Shaping a minibinder for a diphosphohydrolase domain

The target is a dATP/dGTP diphosphohydrolase N-terminal domain-containing protein from a marine sediment metagenome. The site spans several helices and an adjoining loop, where acidic side chains lie among hydrophobic ones.

The target's sequence, possibly one domain of the full protein, is: MKPSKVLTKAAKLLTQKTWCTGCAAARADGYGVDPNDRWAAHWCLLGACCKILDLERPYQLPKDLLSYIIEGICDVEPNIMGWDLGTNPSPSDYTKVIGSWNDYQVSYKDIRGALLAAVQHAERDESHE

The starting binder, 63 residues long, is: DDYDLQYYMERFRRVKRRRAAAGDAGAANSPEMQRAFRALLRLARAKSAEESERIRRELDRLL

Predicted structure:
């Protein structure tokens, strides 16, 4: 599945009601579960992508997908530059930055803005393949 | 693995630390620094030697 399609589907899955912080996914009662758990009802940004790709953990997400997400965050968050990927970033380094940003948000508004911006970045690259 | 990316990540962090240490938080988060960070993300995704070289030249100008 192309990165732009994953991000588009994640943007449809996440709403003010289905978005959460503090874990990748949770049941309706708030108990933390894997994103692809059949009882998952709430997801963070990373957890939504995991749900779309049928993955258990955010560090399993492709690095180029994670990179598009960070680029989308840059479009809505003027201070993302204060975060650090390290000198040899692993998938976990990307997910740490994205997860921290997600959990800092007080509403889903900028989550949606970041996802839609990430779709545009991915579509731009994919149009040249 | 990707030594070009590691080199430019380290250079980016060094420039940012140096500007922050000089008490110039605005310069550490300037539009040029934001462009450099985005270029690092593109370098990590680059699929060809030509694309990588173009991004490296951009990073050399910004950092």
């Amino acid at each position: 599945m192309k990165p732009s399609k994953v991000l588009t589907k994640a943007a449809k899955l996440l709403t003010q009601k289905t978005w959460c912080t503090g874990c990748a996914a949770a049941r309706a009662d708030g108990y933390g579960v894997d994103p692809n758990d059949r009882w998952a009802a709430h997801w963070c940004l990373l957890g939504a992508c995991c749900k779309i790709l049928d993955l258990e953990r955010p560090y399993q997400l492709p690095k180029d997908l994670l990179s598009y997400i960070i680029e989308g965050i840059c479009d809505v968050e003027p201070n993302i530059m204060g975060w650090d990927l390290g000198t040899n970033p692993s998938p976990s380094d990307y997910t740490k930055v994205i997860g921290s940003w997600n959990d800092y948000q007080v509403s889903y508004k900028d989550i949606r803005g970041a996802l839609l911006a990430a779709v545009q970045h991915a579509e731009r690259d994919e149009s040249h393949e | 693995d990707d030594y070009d990316l590691q080199y430019y990540m380290e250079r980016f962090r060094r420039v940012k630390r140096r500007r922050a240490a000089a008490g110039d938080a605005g310069a550490a988060n300037s539009p040029e620094m934001q462009r450099a960070f985005r270029a690092l993300l593109r370098l990590a995704r680059a699929k060809s030697a030509e694309e990588s070289e173009r991004i490296r030249r951009e990073l050399d100008r910004l950092l």

The binder's first helix lies along the target from Met81 to Pro89, while its third crosses the helical surface from Asp64 to Asp75. All structures and effects on binding described here come from computation, not experiment. Each mutant is made from, and compared with, the best design so far, called the parent.

What happens with glutamine in place of Arg38, on the binder's third helix? The arginine forms a salt bridge with target Asp75, rests against Cys74 and hydrogen bonds to that cysteine's backbone. The change is predicted to be very harmful. No reliable bound arrangement emerges, perhaps because glutamine cannot keep hold of this acidic patch.

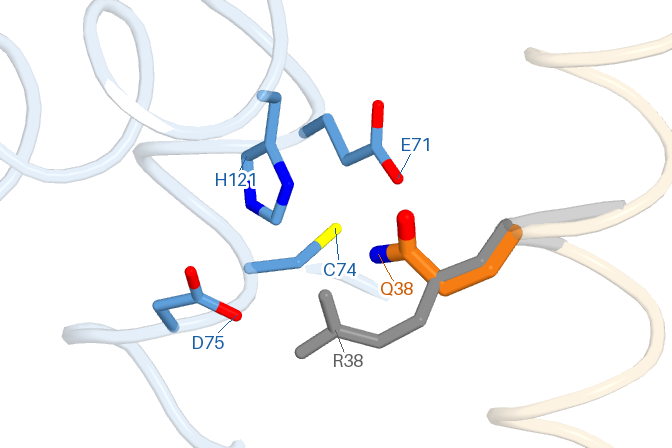
Glutamine (new, orange) replaces Arg38 (old, gray), overlaid on the parent's pose beside target Glu71, Cys74, Asp75 and His121 (blue). Throughout, dashed lines are the polar contacts of just the one model drawn; the text goes by what most predictions agree on, which may be fewer bonds.

How does methionine fare in place of Phe12, a first-helix residue with no lasting target contact? It is predicted to be harmful. The methionine only grazes target Met81, and binder Arg13 loses its contact with target Gly86. The ring may help position the helix.

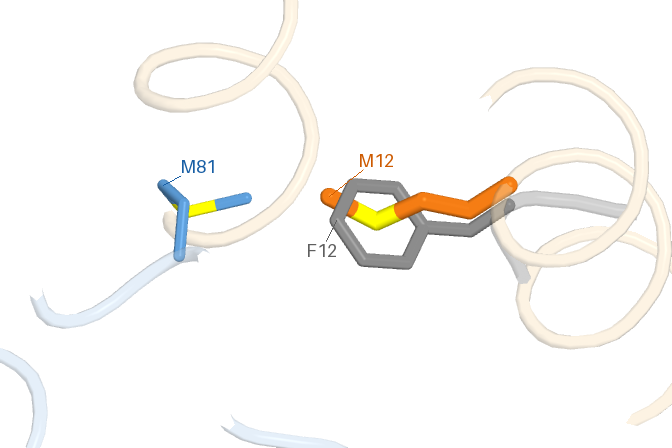
Methionine replaces Phe12 near target Met81.

What about serine in place of Gln6, which leans on target Thr87 from the first helix? This is predicted to be helpful, and the mutant becomes the parent. Serine hydrogen bonds to the backbone of Thr87, and binder Gln34 gains a contact with target Ile80. A short hydroxyl side chain probably suits this close approach to the loop.

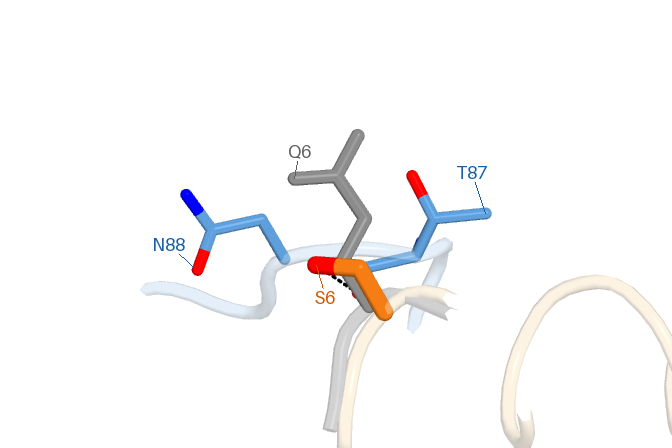
Serine replaces Gln6 beside target Thr87 and Asn88.

What does isoleucine do in place of Phe37? From the third helix, the ring nestles among target Ile70, Cys74, Ile80, Trp83 and Leu85. The predicted effect is harmful. Of those partners isoleucine keeps only Trp83, and binder Leu41 trades its backbone hydrogen bond to target Ser67 for simple packing. The smaller, branched side chain seems unable to span this hydrophobic patch.

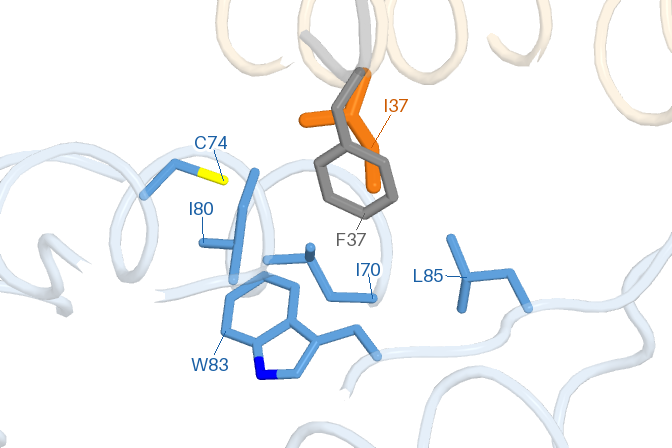
Isoleucine replaces Phe37 among target Ile70, Cys74, Ile80, Trp83 and Leu85.

What follows from lysine in place of Glu10, another first-helix neighbor of target Thr87? The charge reversal is predicted to be helpful and is carried forward. Lysine touches the same threonine, so the contacts do not explain the gain, though a positive charge may suit so acidic a site.

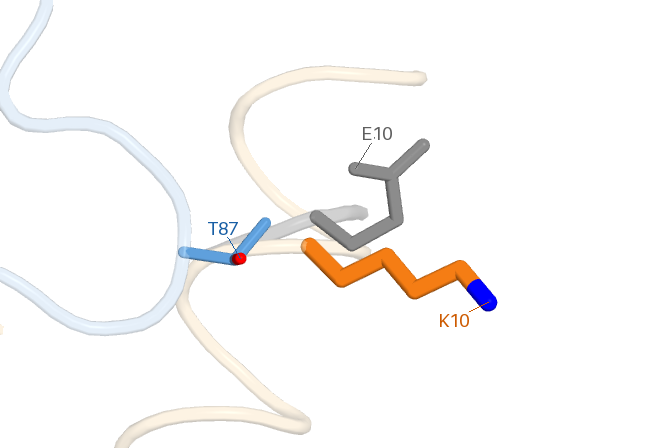
Lysine replaces Glu10 next to target Thr87.

How does the binder respond to histidine in place of Ser6, valine in place of Met33, leucine in place of Phe37 and glutamate in place of Leu41? In the parent, Ser6 bonds to target Thr87, Met33 brushes target Ile80, and Phe37 fills the hydrophobic patch. Leu41 lies against target Ile70 and Glu71, its backbone bonded to Ser67. Together the changes are predicted to be very harmful, leaving no convincing complex. Repulsion between the new glutamate and target Glu71 is plausible, but no single change can be blamed.

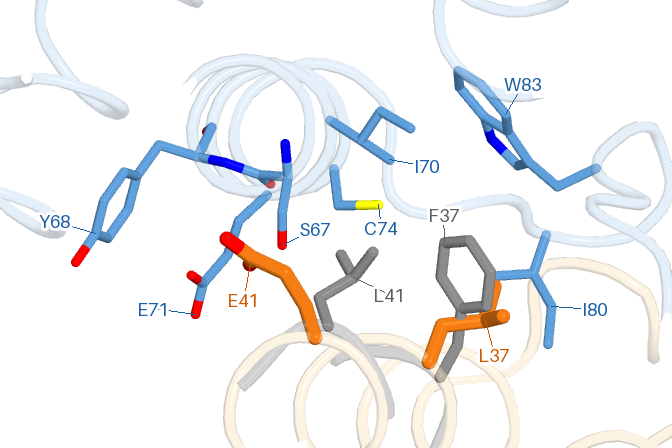
Leucine and glutamate replace Phe37 and Leu41, overlaid on the parent's pose near target Ser67, Ile70, Glu71 and Cys74.

What comes of glycine in place of Met9, tyrosine in place of Lys16, histidine in place of Arg38 and glutamine in place of Arg56? Met9 touches target Thr87 and Pro89, while Lys16 bonds to the target backbone at Ile80, Met81 and Trp83. Arg38 holds target Cys74 and Asp75, and Arg56, on the fourth helix, has no regular partner. The combination is predicted to be helpful, and all four changes enter the parent.

His38 hydrogen bonds to target Glu71 and Asp75 and rests against His121, while Tyr16 covers target Met81 and Gly82. Gly9 hardly reaches the target, Gln56 stays clear, and binder Ser6 loses its hydrogen bond. Histidine may hold the acidic patch in a way glutamine cannot, although the credit belongs to the group.

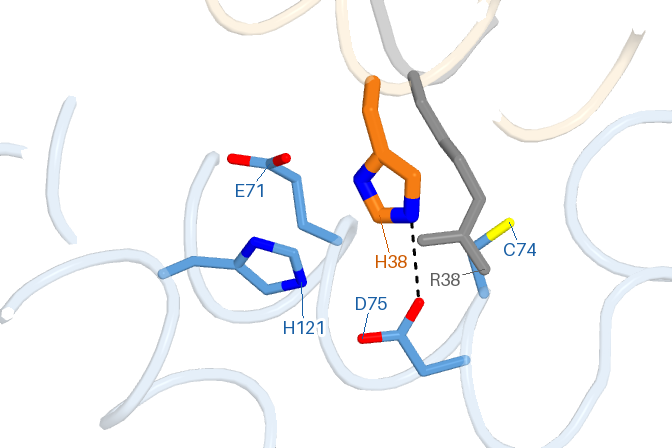
Histidine replaces Arg38 beside target Glu71, Cys74, Asp75 and His121.

What is the effect of asparagine in place of Arg45? This third-helix arginine forms salt bridges with target Glu71 and Asp125, hydrogen bonds to Ser67 and lies against Asp64 and Tyr68. The change is predicted to be very harmful. Asparagine keeps only Asp64 and Ser67, and binder Lys47 also loses its salt bridge to target Asp64. A short, neutral side chain apparently cannot tie these acids together.

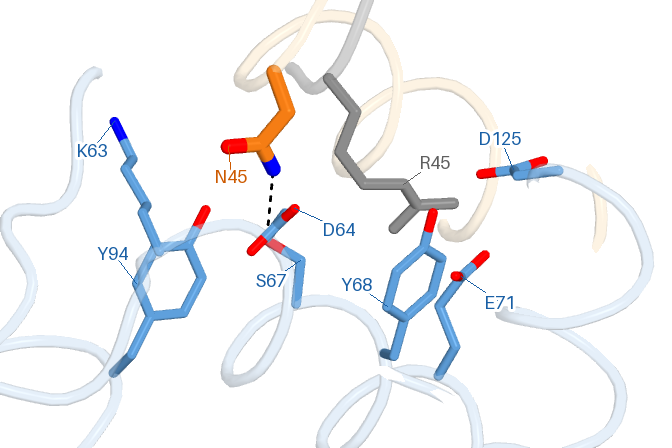
Asparagine replaces Arg45 among target Asp64, Ser67, Tyr68, Glu71 and Asp125.

And lysine in place of Arg13, which reaches from the first helix to pack and pair with target Asp84? This is predicted to be harmless, with no clear gain, so the parent stays. Lysine preserves the salt bridge and touches target Gly86, suggesting that either positive side chain serves.

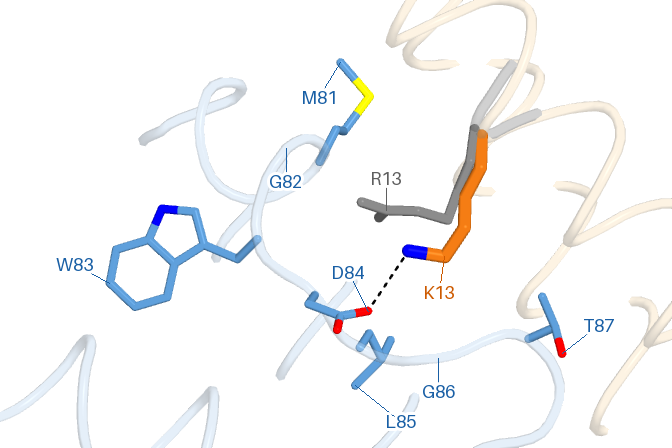
Lysine replaces Arg13 near target Asp84 and Gly86.

What if the first helix takes phenylalanine in place of Gly9, leucine in place of Phe12, alanine in place of Arg13 and lysine in place of Tyr16? Gly9 skims target Thr87, Phe12 and Tyr16 now both press on target Met81, and Arg13 pairs with target Asp84. The set is predicted to be severely harmful, and the binder has no dependable placement. Losing the salt bridge and both rings around Met81 could be responsible, but their shares cannot be separated.

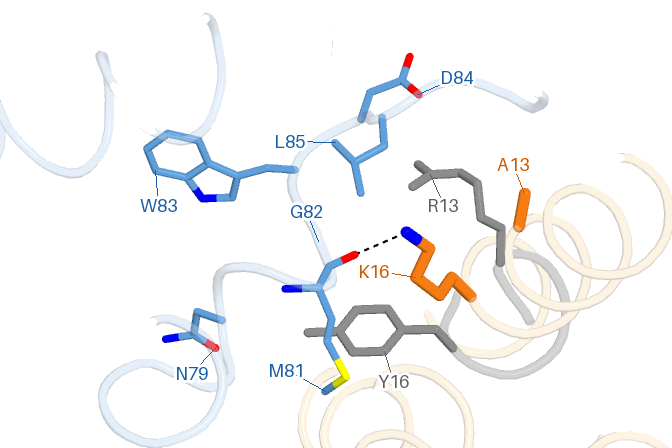
Lysine and alanine replace Tyr16 and Arg13 near target Met81, Gly82 and Asp84.

How about arginine in place of Ser6, tyrosine in place of Phe12, glutamine in place of Ala28 and alanine in place of Arg45? Ser6 lightly meets target Thr87 and Asn88, Phe12 rests on target Met81, Ala28 grazes that methionine, and Arg45 bridges target Glu71 and Asp125. The prediction is a very harmful one, with no trustworthy bound structure. Given the asparagine mutant, losing Arg45 is a likely cause, though the other changes may contribute.

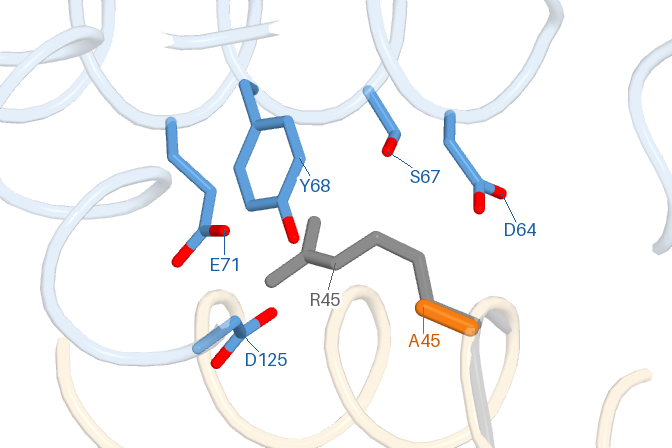
Alanine replaces Arg45, overlaid on the parent's pose near target Asp64, Glu71 and Asp125.

Does isoleucine in place of Gln34 make a difference? This third-helix glutamine sits against target Pro78 and Met81. The change is predicted to be harmless but no improvement, and it is not kept. Isoleucine meets the same two residues, so the amide is probably dispensable.

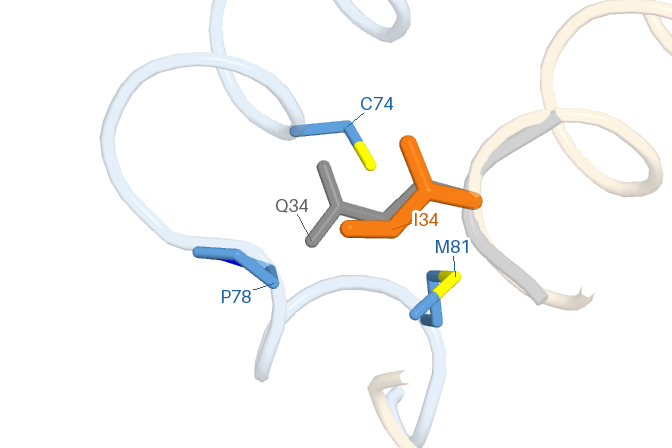
Isoleucine replaces Gln34 beside target Cys74, Pro78 and Met81.

What of alanine in place of the binder's neighboring Arg35, which makes no consistent target contact? It is predicted to be harmless, leaving the parent as it is. Alanine finds no partner either, so this position appears to lie outside the interface.

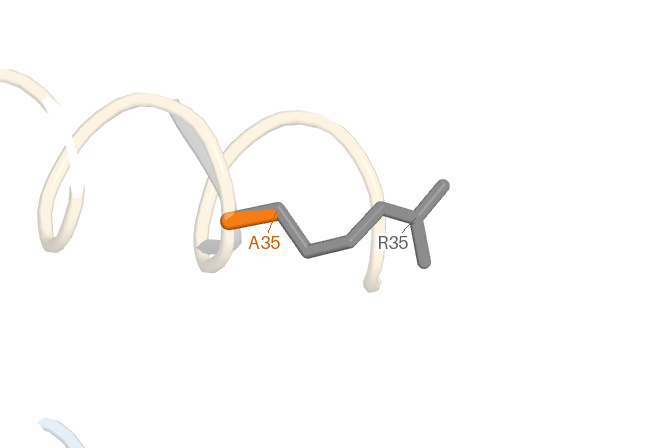
Alanine replaces Arg35, with no target residue close enough to draw.

What happens with aspartate in place of Leu41, which lies against target Ile70 and Glu71? This is predicted to be very harmful, and no credible complex forms. Aspartate presumably removes hydrophobic cover from Ile70 while bringing a negative charge up to Glu71, as glutamate may do in the earlier combination.

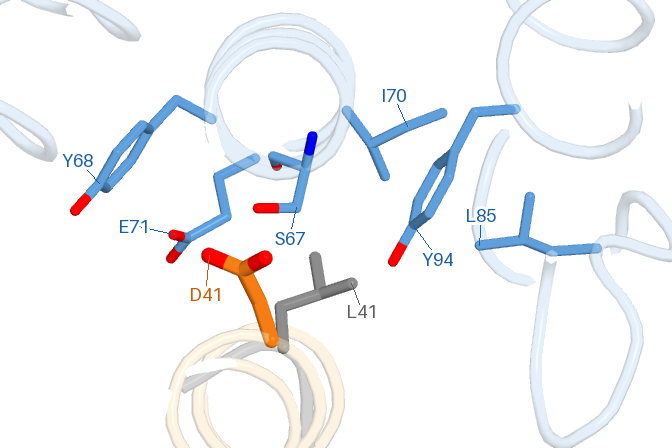
Aspartate replaces Leu41, overlaid on the parent's pose near target Ser67, Ile70 and Glu71.

How does isoleucine do in place of Leu41, at that same contact with target Ile70 and Glu71? The predicted effect is harmless, without a gain, and leucine stays. Isoleucine rests on target Ser67 and Glu71, which suggests that hydrophobic character matters more here than exact shape.

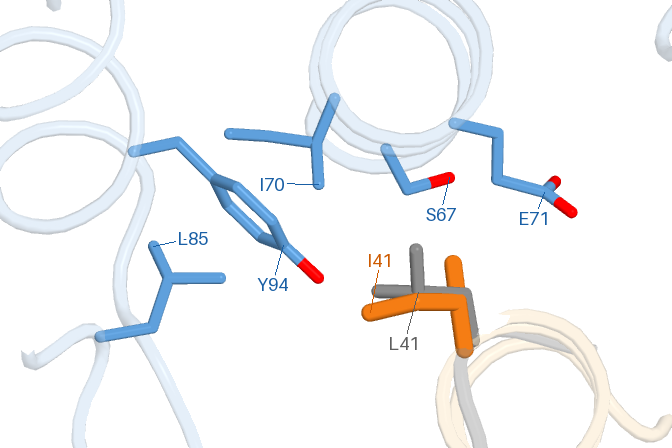
Isoleucine replaces Leu41 beside target Ser67, Ile70 and Glu71.

What does tryptophan bring in place of Phe37, whose ring now contacts target Ile70, Cys74 and Met81? It is predicted to be very harmful. Tryptophan keeps those partners and adds target Leu85, but binder Arg13 loses its salt bridge to target Asp84, and binder His38 parts from target His121. The bulkier ring may shift the rest of the interface, so with isoleucine also falling short, phenylalanine looks like the closest fit.

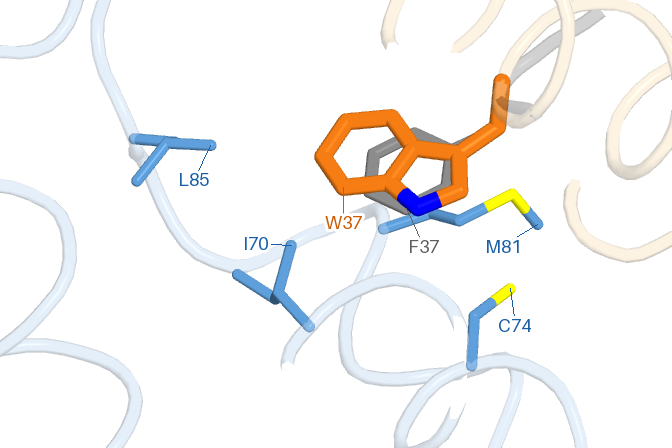
Tryptophan replaces Phe37 among target Ile70, Cys74, Met81 and Leu85.

What about threonine in place of Asn29, on the second helix? The asparagine touches target Pro78 and Met81 and hydrogen bonds to Asn79. The change is predicted to be harmless and is not carried forward. Threonine touches all three without the hydrogen bond. Binder Arg13 exchanges its salt bridge for a bond to the backbone of target Met81, as it does in the tryptophan mutant, so that exchange alone is unlikely to explain the harm there.

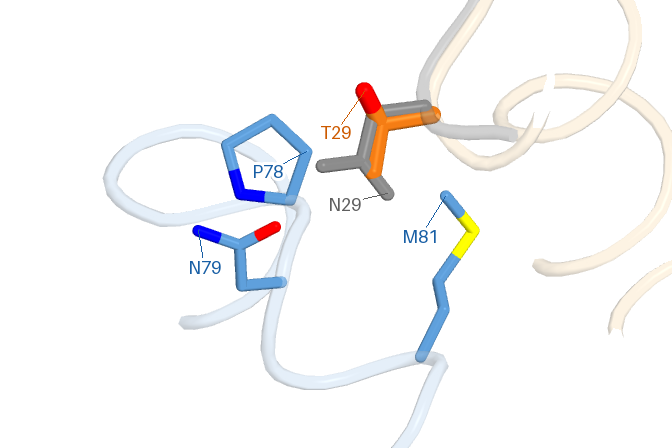
Threonine replaces Asn29 near target Pro78, Asn79 and Met81.

How does tryptophan fare in place of Arg45, the partner of target Asp64, Ser67, Tyr68, Glu71 and Asp125? It is predicted to be very harmful, and the binder's position becomes uncertain. Bulk seems no substitute for a long, positively charged side chain, which asparagine and alanine also lack.

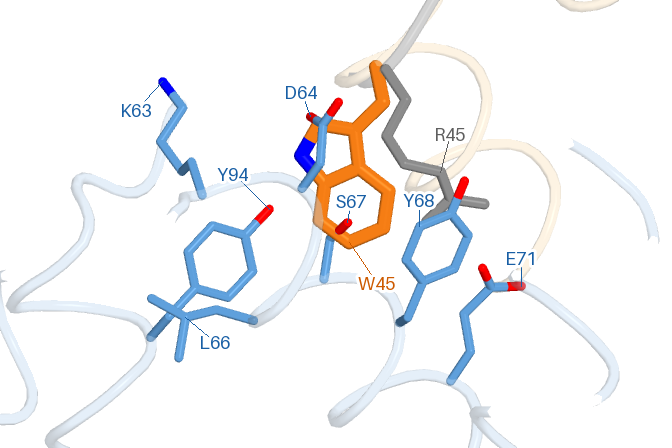
Tryptophan replaces Arg45, overlaid on the parent's pose near target Asp64, Ser67, Tyr68 and Glu71.

The best design overall carries Ser6, Gly9, Lys10, Tyr16, His38 and Gln56. It is predicted to bind far better than the starting design, through a confidently modeled interface.

Its sequence is: DDYDLSYYGKRFRRVYRRRAAAGDAGAANSPEMQRAFHALLRLARAKSAEESERIQRELDRLL

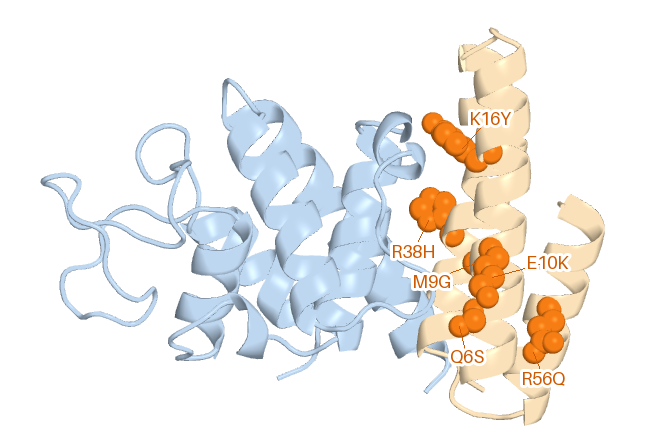
The final complex shows the target in pale blue and the binder in pale orange, with side chains that differ from the start as orange spheres.

The predictions favor a binder anchored by its third helix. They call for arginine at position 45 to bridge target Glu71 and Asp125, leucine or isoleucine at 41, and phenylalanine at 37 against target Ile70 and Cys74. Position 38 should engage target Asp75, as arginine does at the start and histidine does in the best design.

On the first helix, they favor arginine or lysine at 13 near target Asp84, lysine over glutamate at 10, and serine over glutamine at 6. The best design also surrounds target Met81 with binder Phe12, Tyr16, Asn29 and Gln34, and there is room to vary binder positions 29, 34 and 35. The changes to avoid are an acid at 41, an uncharged residue at 45, glutamine at 38, methionine at 12, and a smaller or bulkier side chain at 37.